# Side-chain swaps in a nanobody against a PepSY domain-containing protein

The target was a PepSY domain-containing protein from Pseudomonadota.

Target sequence: MNIEAIKAAVDAGQTVHWVNTGYIVHKDSLGQYLITYRHGGSTIGLTDQSGTRLNGDEAEFYVVGANNDQS

Starting nanobody, numbered sequentially along the chain: EVQLVESGGGLVQPGGSLRLSCAASGSISSNNNKAWYRQAPGKGRELVAGIDSNGGTEYADSVKGRFTISRDNAKNTLYLQMNSLRPEDTAVYYCAFLDMNPERRRLDAYWGQGTLVTVSS

Backbone model:
Amino acid sequence: MNIEAIKAAVDAGQTVHWVNTGYIVHKDSLGQYLITYRHGGSTIGLTDQSGTRLNGDEAEFYVVGANNDQS
Amino acid sequence: EVQLVESGGGLVQPGGSLRLSCAASGSISSNNNKAWYRQAPGKGRELVAGIDSNGGTEYADSVKGRFTISRDNAKNTLYLQMNSLRPEDTAVYYCAFLDMNPERRRLDAYWGQGTLVTVSS
Repeated sequence: MNIEAIKAAVDAGQTVHWVNTGYIVHKDSLGQYLITYRHGGSTIGLTDQSGTRLNGDEAEFYVVGANNDQS
Repeated sequence: EVQLVESGGGLVQPGGSLRLSCAASGSISSNNNKAWYRQAPGKGRELVAGIDSNGGTEYADSVKGRFTISRDNAKNTLYLQMNSLRPEDTAVYYCAFLDMNPERRRLDAYWGQGTLVTVSS
């Protein structure tokens, strides 16, 4: 998912993860998009301060259910 | 540089068991988590099992009760015990060390090259 898709999903109330369910993309009360590791609570920004560079690999972000299509 | 080497893959009959190992070398931050992923032909990569730095575990629904993730912190090694194997478990299995790096403001996933598990009679 690119930056715009990630932000749109979070704004729509969807859950977005990086690689697994332990890493959660969320929006704080100041409107900042952050990634938190839910065990231990470590947090970094989703993007650089300008909002133009994703702090991780686009291929590793997914919306809940998007990568779980098992036949 | 971080290097991950998987082992323990192979051919096994349905209902059989395999134990995968993943040895890590190199410099890794203390804020890392470990996981096993798999990718079957024509499918996306899926999480199989994860273990955090505190020992908390998680499993995909398709493997709960059959697979067990564990680690040996002294050896920096990750394991996956796979029991009651099914043809649907056939995939390349990857270990991953997942690093949230606050100094660089980066999310880095380190992946092994993969080990093939084939479940077929």

All structures and binding outcomes described here were predicted by computation, not measured.

## Step 1: Met100Arg and Arg105Met

With Met100Arg and Arg105Met, the nanobody scored far below the starting design, the initial reference. No reliable binding mode emerged. Both positions lay in its CDR3 loop, where Arg105 had only grazed the target but Met100 had nestled against the target's Tyr23, Ile35, Ile44 and neighboring strand residues. Putting a charge into that largely nonpolar site was the likelier cause.

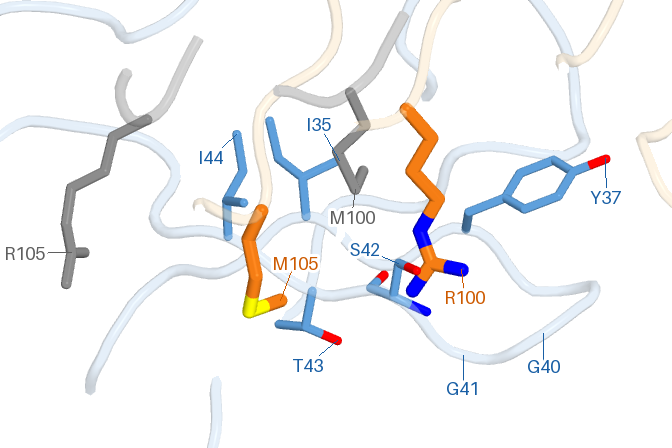
Met100Arg and Arg105Met laid onto the earlier pose near target Ile35, Tyr37 and Ile44, with old side chains gray, new ones orange and target residues blue. The close-ups each come from a single predicted structure, whose polar contacts are dashed; a bond that most other predictions lack is treated as absent in the text.

## Step 2: Leu98Phe and Pro102Thr

Leu98Phe and Pro102Thr, both in CDR3, ranked higher and were carried forward as the new reference. Phe98 kept leucine's contacts with the target's Trp18, Val19 and Tyr23, and its backbone gained a hydrogen bond to Tyr23. Thr102, like proline, rested on target Ile44. The binder's Leu107 gained packing against target Asn55 and Gly56, while its framework residues Tyr37 and Trp111 lost their holds on target Val19 and Glu60. A phenyl ring plausibly suited the aromatic patch, though neither swap was tested alone.

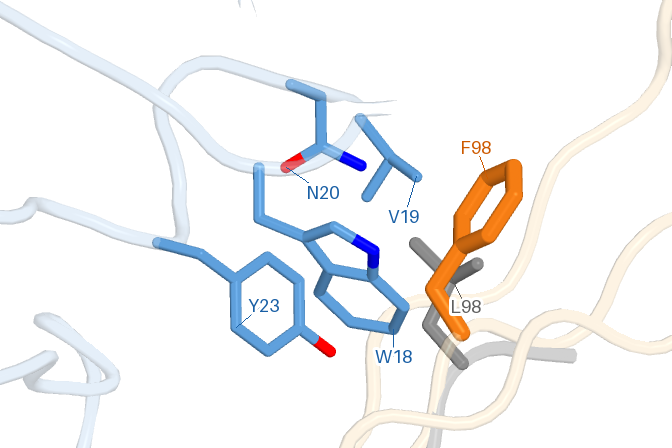
Leu98Phe beside target Trp18, Val19 and Tyr23.

## Step 3: Asn31Trp, Phe98Tyr and Arg105Tyr

Predicted affinity was lower with Asn31Trp, Phe98Tyr and Arg105Tyr. In CDR1, Asn31 had touched the target's Tyr37 and hydrogen-bonded to its Ser42, whereas tryptophan found no lasting contact. Tyr98 retained target Trp18 and Val19 but lost Tyr23, perhaps because its hydroxyl was hard to accommodate. Tyr105 settled against target Ile44, but the binder's Arg106 lost a hydrogen bond to the backbone of target Leu54.

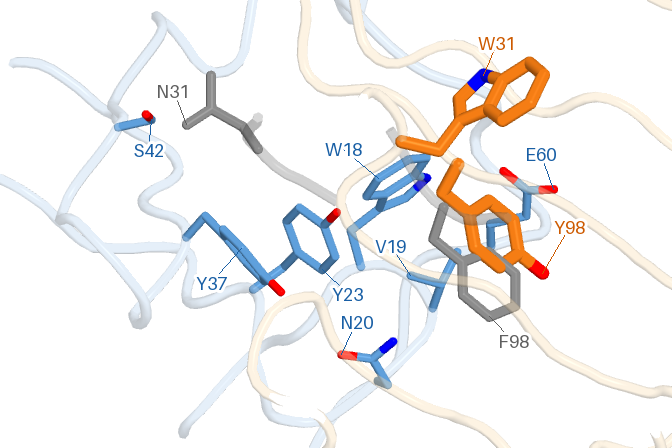
Phe98Tyr and Asn31Trp with target Trp18, Tyr23, Tyr37 and Ser42.

## Step 4: Asn101Asp and Arg106Tyr

The CDR3 pair Asn101Asp and Arg106Tyr ranked far lower. The complex could not be modelled with confidence. Asn101 had only brushed the target's Ile44, but Arg106 had lain against target Asn55 and hydrogen-bonded to the backbone of Leu54 and Asn55. Although arginine sat close to a like charge, target Arg53, a rigid ring may have fitted this loop less well than a flexible polar chain.

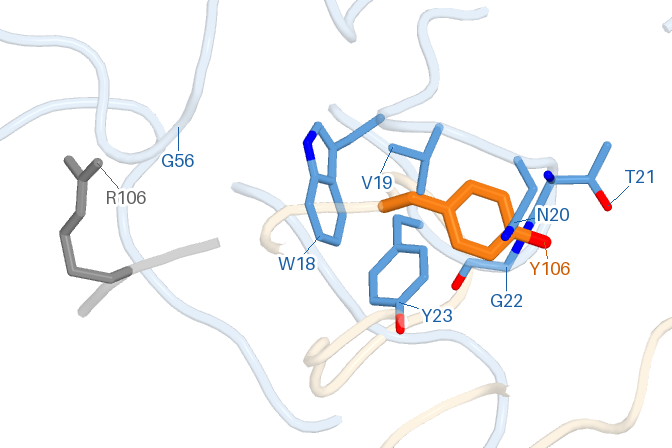
Arg106Tyr laid onto the earlier pose, with target Trp18, Tyr23 and Gly56.

## Step 5: Arg105Glu and Arg106Tyr

Combining Arg105Glu with Arg106Tyr gave a design that scored far below the reference. It too lacked a dependable pose. Arg105 had made only glancing contact with the target's Ile44, Gln49 and Asn55, so suspicion fell on the swap shared with step 4, which removed the binder's Arg106 from the target's Leu54–Asn55 loop.

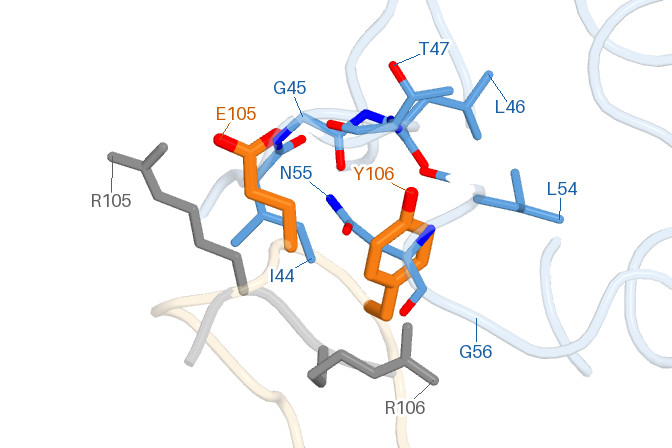
Arg106Tyr and Arg105Glu laid onto the earlier pose near target Ile44, Arg53, Leu54 and Asn55.

## Step 6: Asn101Asp and Arg105Glu

Asn101Asp with Arg105Glu ranked about level with the reference, which stayed in place. Asp101 skimmed the target's Ile44 as asparagine had, and Glu105 lay more closely against it than arginine. Since these swaps were tolerated together, Arg106Tyr was the probable liability in steps 4 and 5.

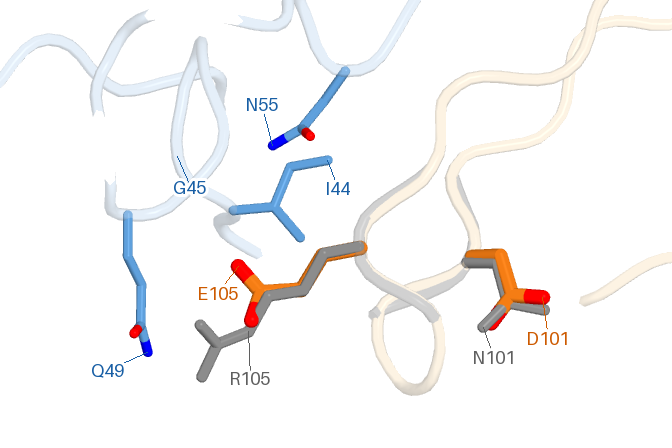
Arg105Glu and Asn101Asp near target Ile44, Gly45 and Asn55.

## Step 7: Phe98Tyr and Arg105Thr

Phe98Tyr together with Arg105Thr had far lower predicted affinity. No convincing pose was found. Arg105 had been marginal to the interface, whereas Phe98 had covered the target's Trp18, Val19 and Tyr23. As in step 3, a polar hydroxyl on that ring may have been unwelcome.

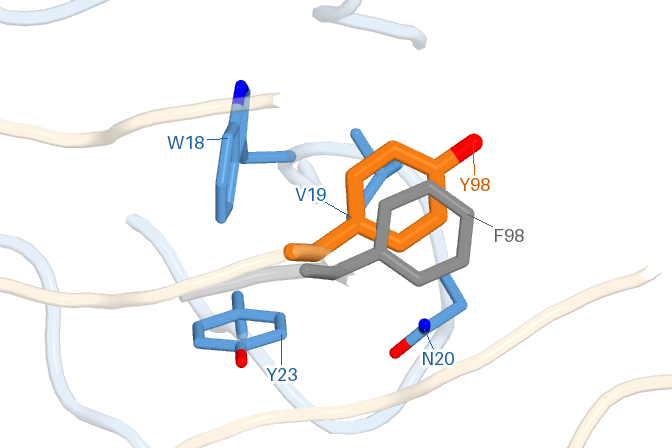
Phe98Tyr with target Trp18, Val19 and Tyr23.

## Step 8: Asn54Asp and Asp108Arg

Asn54Asp in CDR2 and Asp108Arg in CDR3 left predicted affinity about unchanged and were not kept. Binder position 54 lost a faint contact with the target's His39, and Arg108 stayed at the fringe of target Trp18. Elsewhere, the binder's Asn33, Asp52 and Met100 lost contacts with target Tyr37, His39 and Thr36, respectively, at no evident cost. Both swapped positions appeared peripheral.

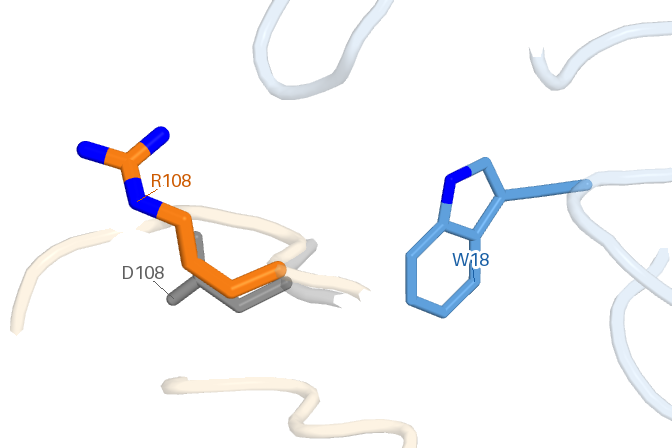
Asp108Arg beside target Trp18.

## Step 9: Arg105Glu and Asp108Ser

The variant carrying Arg105Glu and Asp108Ser scored above the reference and replaced it. Where arginine had made only light contact, Glu105 hydrogen-bonded to the backbone of the target's Gly45, and its own backbone bonded to target Asn55. A carboxylate is a good acceptor for a backbone NH. Ser108, like aspartate, hardly reached target Trp18. Because Arg105Glu had brought no gain in step 6, its benefit may have depended on the accompanying swap.

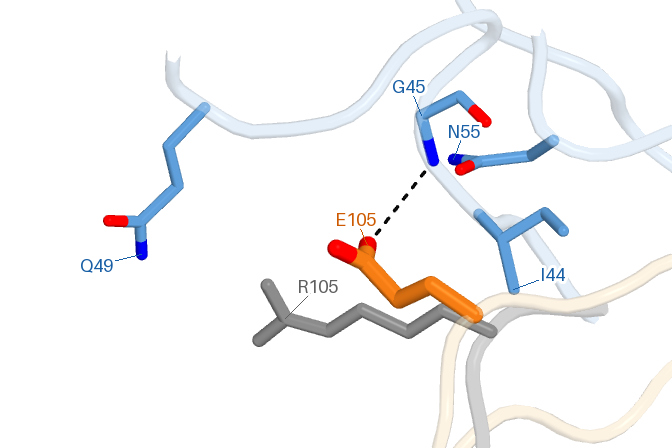
Arg105Glu near target Ile44, Gly45 and Asn55.

## Step 10: Arg106Phe and Leu107Tyr

Arg106Phe and Leu107Tyr ranked far lower. The pose became uncertain. The binder's Leu107 had fitted among target Trp18, Ile35 and Ile44 while pairing its backbone with Asn55, and tyrosine may have been too bulky there. Phe106 also repeated the exchange of arginine for a ring, so either swap could have been responsible.

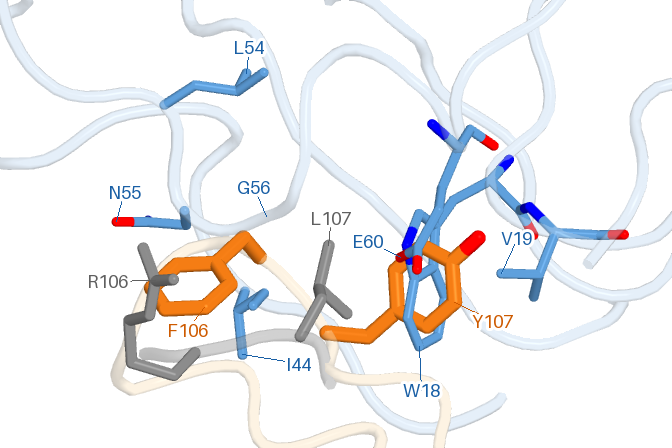
Leu107Tyr and Arg106Phe laid onto the earlier pose near target Trp18, Ile44 and Asn55.

## Step 11: Asn32Val, Asn101Asp and Thr102Leu

Predicted affinity was higher with Asn32Val, Asn101Asp and Thr102Leu, and this design became the reference. The contacts did not explain the gain. Position 32 in CDR1 had no steady partner before or after, Asp101 still grazed the target's Ile44, and Leu102 traded threonine's packing on Ile44 for light contact along target Ser42–Ile44. The binder's Arg106 shifted from target Leu54 and Asn55 to Arg53, and its Asn31 lost the hydrogen bond to target Ser42.

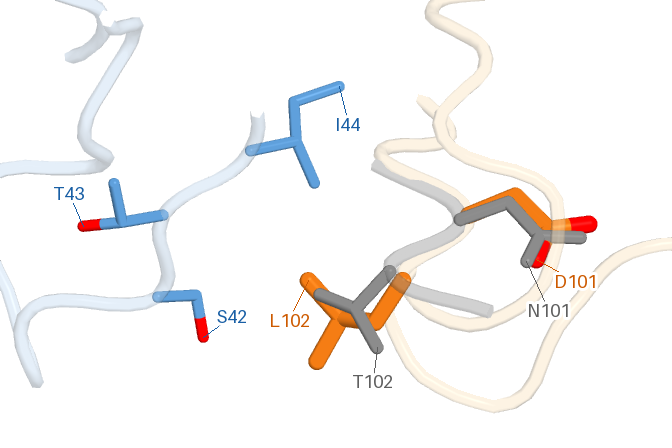
Thr102Leu and Asn101Asp along target Ser42, Thr43 and Ile44.

## Step 12: Phe98Thr and Ser108Ala

Phe98Thr paired with Ser108Ala scored far below the reference. Modelling yielded no trustworthy complex. Ser108 had scarcely met the target, so the likelier loss was Phe98: small, polar threonine could hardly cover the target's Trp18, Val19 and Tyr23 as the ring had.

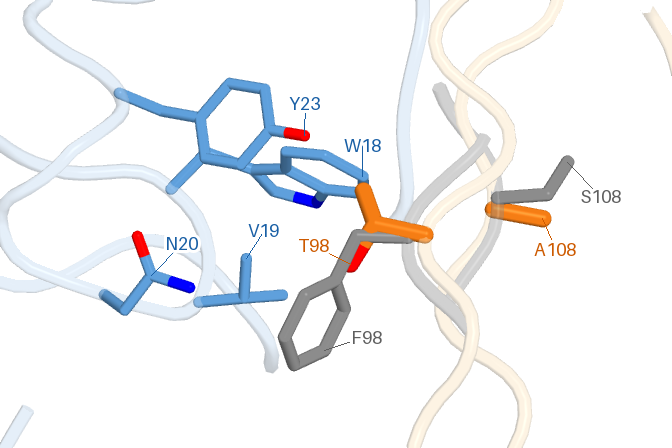
Phe98Thr and Ser108Ala laid onto the earlier pose near target Trp18, Val19 and Tyr23.

## Step 13: Asn33Trp, Leu107Trp and Ala109Tyr

With Asn33Trp in CDR1 and Leu107Trp and Ala109Tyr in CDR3, the design ranked far lower. Its placement on the target was unresolved. Asn33 had hydrogen-bonded to the target's Tyr23 and leaned on its Tyr37, Leu107 had filled the nonpolar site beside target Trp18, and Ala109 had sat at that site's edge. Three large rings probably crowded the interface.

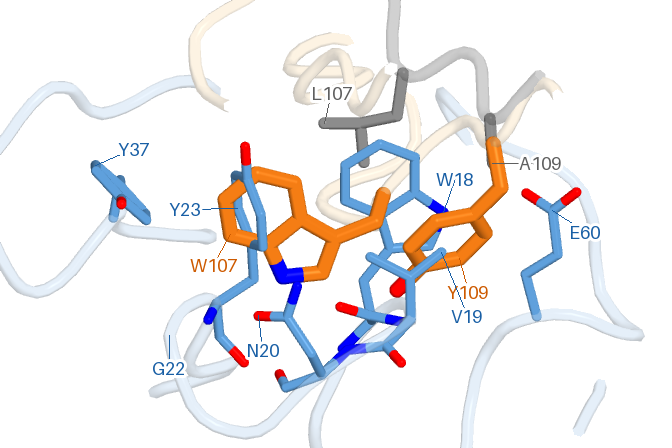
Leu107Trp and Ala109Tyr laid onto the earlier pose near target Trp18, Val19, Tyr23 and Glu60.

## Step 14: Phe98Leu, Asp101Asn and Ser108Asp

Phe98Leu, Asp101Asn and Ser108Asp, each restoring a starting residue, gave far lower predicted affinity. All three positions kept their target partners, and the binder's Met100, Leu102 and Ala109 even gained packing. Its Leu107, however, no longer rested against target Asn55. These small shifts did not account for the size of the drop.

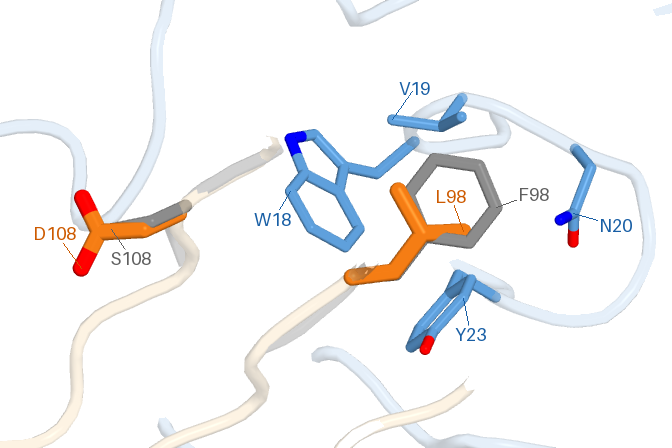
Phe98Leu and Ser108Asp near target Trp18, Val19 and Tyr23.

## Step 15: Phe98Leu, Glu105Gly and Ser108Tyr

A design with Phe98Leu, Glu105Gly and Ser108Tyr scored below the reference. Gly105 preserved the backbone bond to the target's Asn55 but, lacking a side chain, gave up target Ile44 and Gly45. Tyr108 remained marginal despite its size. Leu98 kept phenylalanine's partners, yet the binder's Leu107 again lost its packing on target Asn55, and added contacts elsewhere evidently did not compensate.

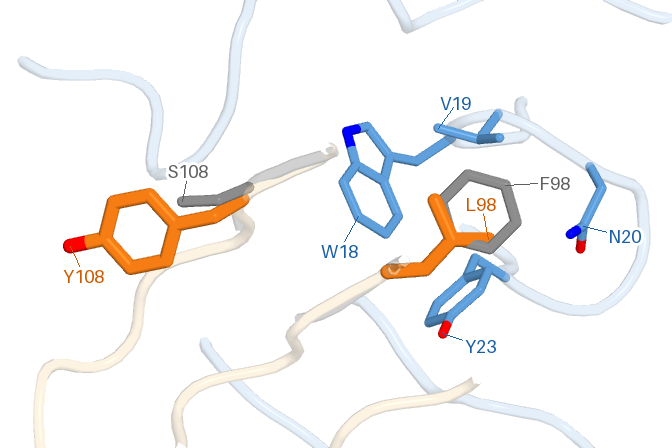
Phe98Leu and Ser108Tyr near target Trp18, Val19 and Tyr23.

## Step 16: Phe98Leu and Leu102Glu

Phe98Leu alongside Leu102Glu ranked far lower. Glu102 actually made closer contact than leucine, lying against the target's Ser42 and Ile44 and hydrogen-bonding to the backbone of Thr43, although shielding a charge from water can cost more than such contacts repay. Leu98 retained the same partners, but once more came with the loss of packing between binder Leu107 and target Asn55. This recurrence suggested that Phe98 helped seat the rest of CDR3.

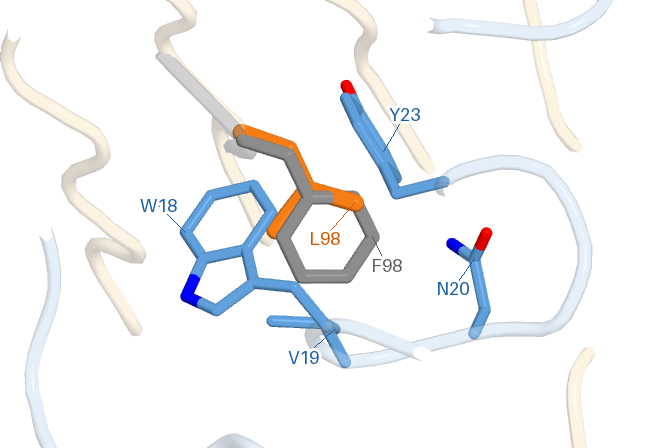
Phe98Leu beside target Trp18, Val19 and Tyr23.

## Step 17: Leu102Asp and Leu107Met

Predicted affinity was far lower for Leu102Asp with Leu107Met. Met107 reproduced leucine's contacts, and Asp102 only brushed the target's Thr43 and Ile44. The binder's Asn31 regained its bond to target Ser42, but its Glu105 lost hold of target Ile44 and Gly45. An acid at 102 may have repelled nearby Asp101 and Glu105, though a cost from the more flexible methionine could not be excluded.

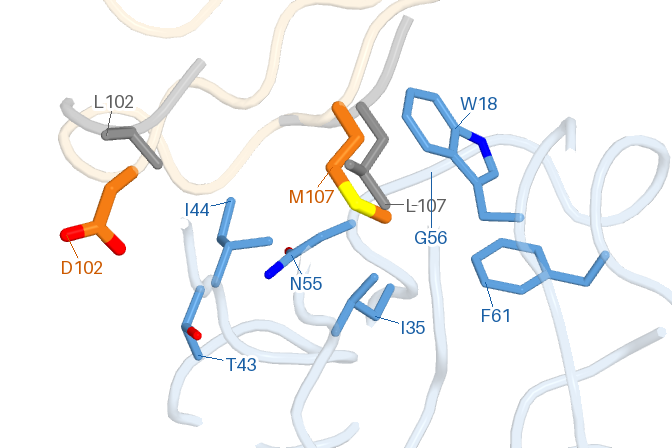
Leu107Met and Leu102Asp with target Trp18, Ile35, Ile44 and Asn55.

## Step 18: Asp52Arg, Asp101Gly and Ser108Thr

Asp52Arg, Asp101Gly and Ser108Thr together scored far below the reference. No credible pose remained. Asp52 in CDR2 had rested against the target's Tyr37, where a long, oppositely charged arginine may not have fitted. The other two positions had barely reached the target, although glycine could have loosened CDR3.

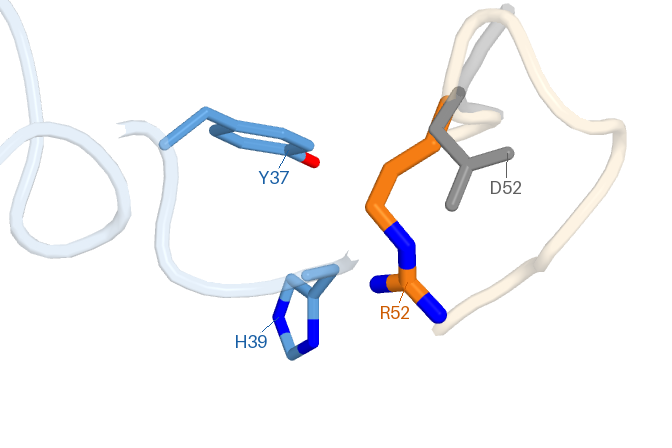
Asp52Arg laid onto the earlier pose beside target Tyr37 and His39.

## The resulting design

The best design overall came from step 11. It ranked far higher than the starting nanobody, had a confidently predicted interface, and carried Asn32Val, Leu98Phe, Asn101Asp, Pro102Leu, Arg105Glu and Asp108Ser.

Final sequence: EVQLVESGGGLVQPGGSLRLSCAASGSISSNVNKAWYRQAPGKGRELVAGIDSNGGTEYADSVKGRFTISRDNAKNTLYLQMNSLRPEDTAVYYCAFFDMDLERERLSAYWGQGTLVTVSS

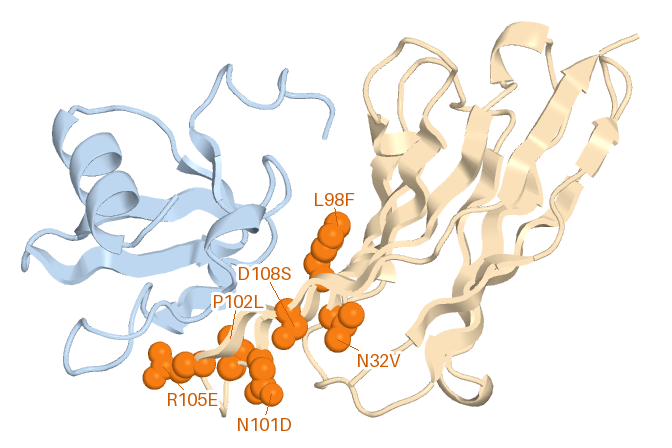
The final complex, with the target pale blue, the binder pale orange and side chains that differ from the start as orange spheres.

## What this target wants from a binder

The predictions favored a CDR3 that laid nonpolar side chains across the target's strands: Phe98 on Trp18, Val19 and Tyr23, Met100 on Tyr23, Ile35 and Ile44, and Leu107 on Trp18, Ile35 and Ile44. Polar contacts framed this core. The binder's Glu105 bonded to the backbone of target Gly45, the backbones of residues 105 and 107 engaged target Asn55, and Arg106 lay against target Arg53 despite their like charges. The binder's small, polar Asn33 and Asp52 met target Tyr37, with Asn33 also bonding to Tyr23. Binder position 108 stayed peripheral and showed no clear preference.

Because swaps always came in groups, the warnings are inferences. The predictions disfavored designs with leucine, tyrosine or threonine in place of Phe98, arginine at 52 or 100, an acid at 102, or aromatic rings at 106 or 107. They favored a moderately sized nonpolar core with backbone hydrogen bonds around it over added bulk or additional contacts alone.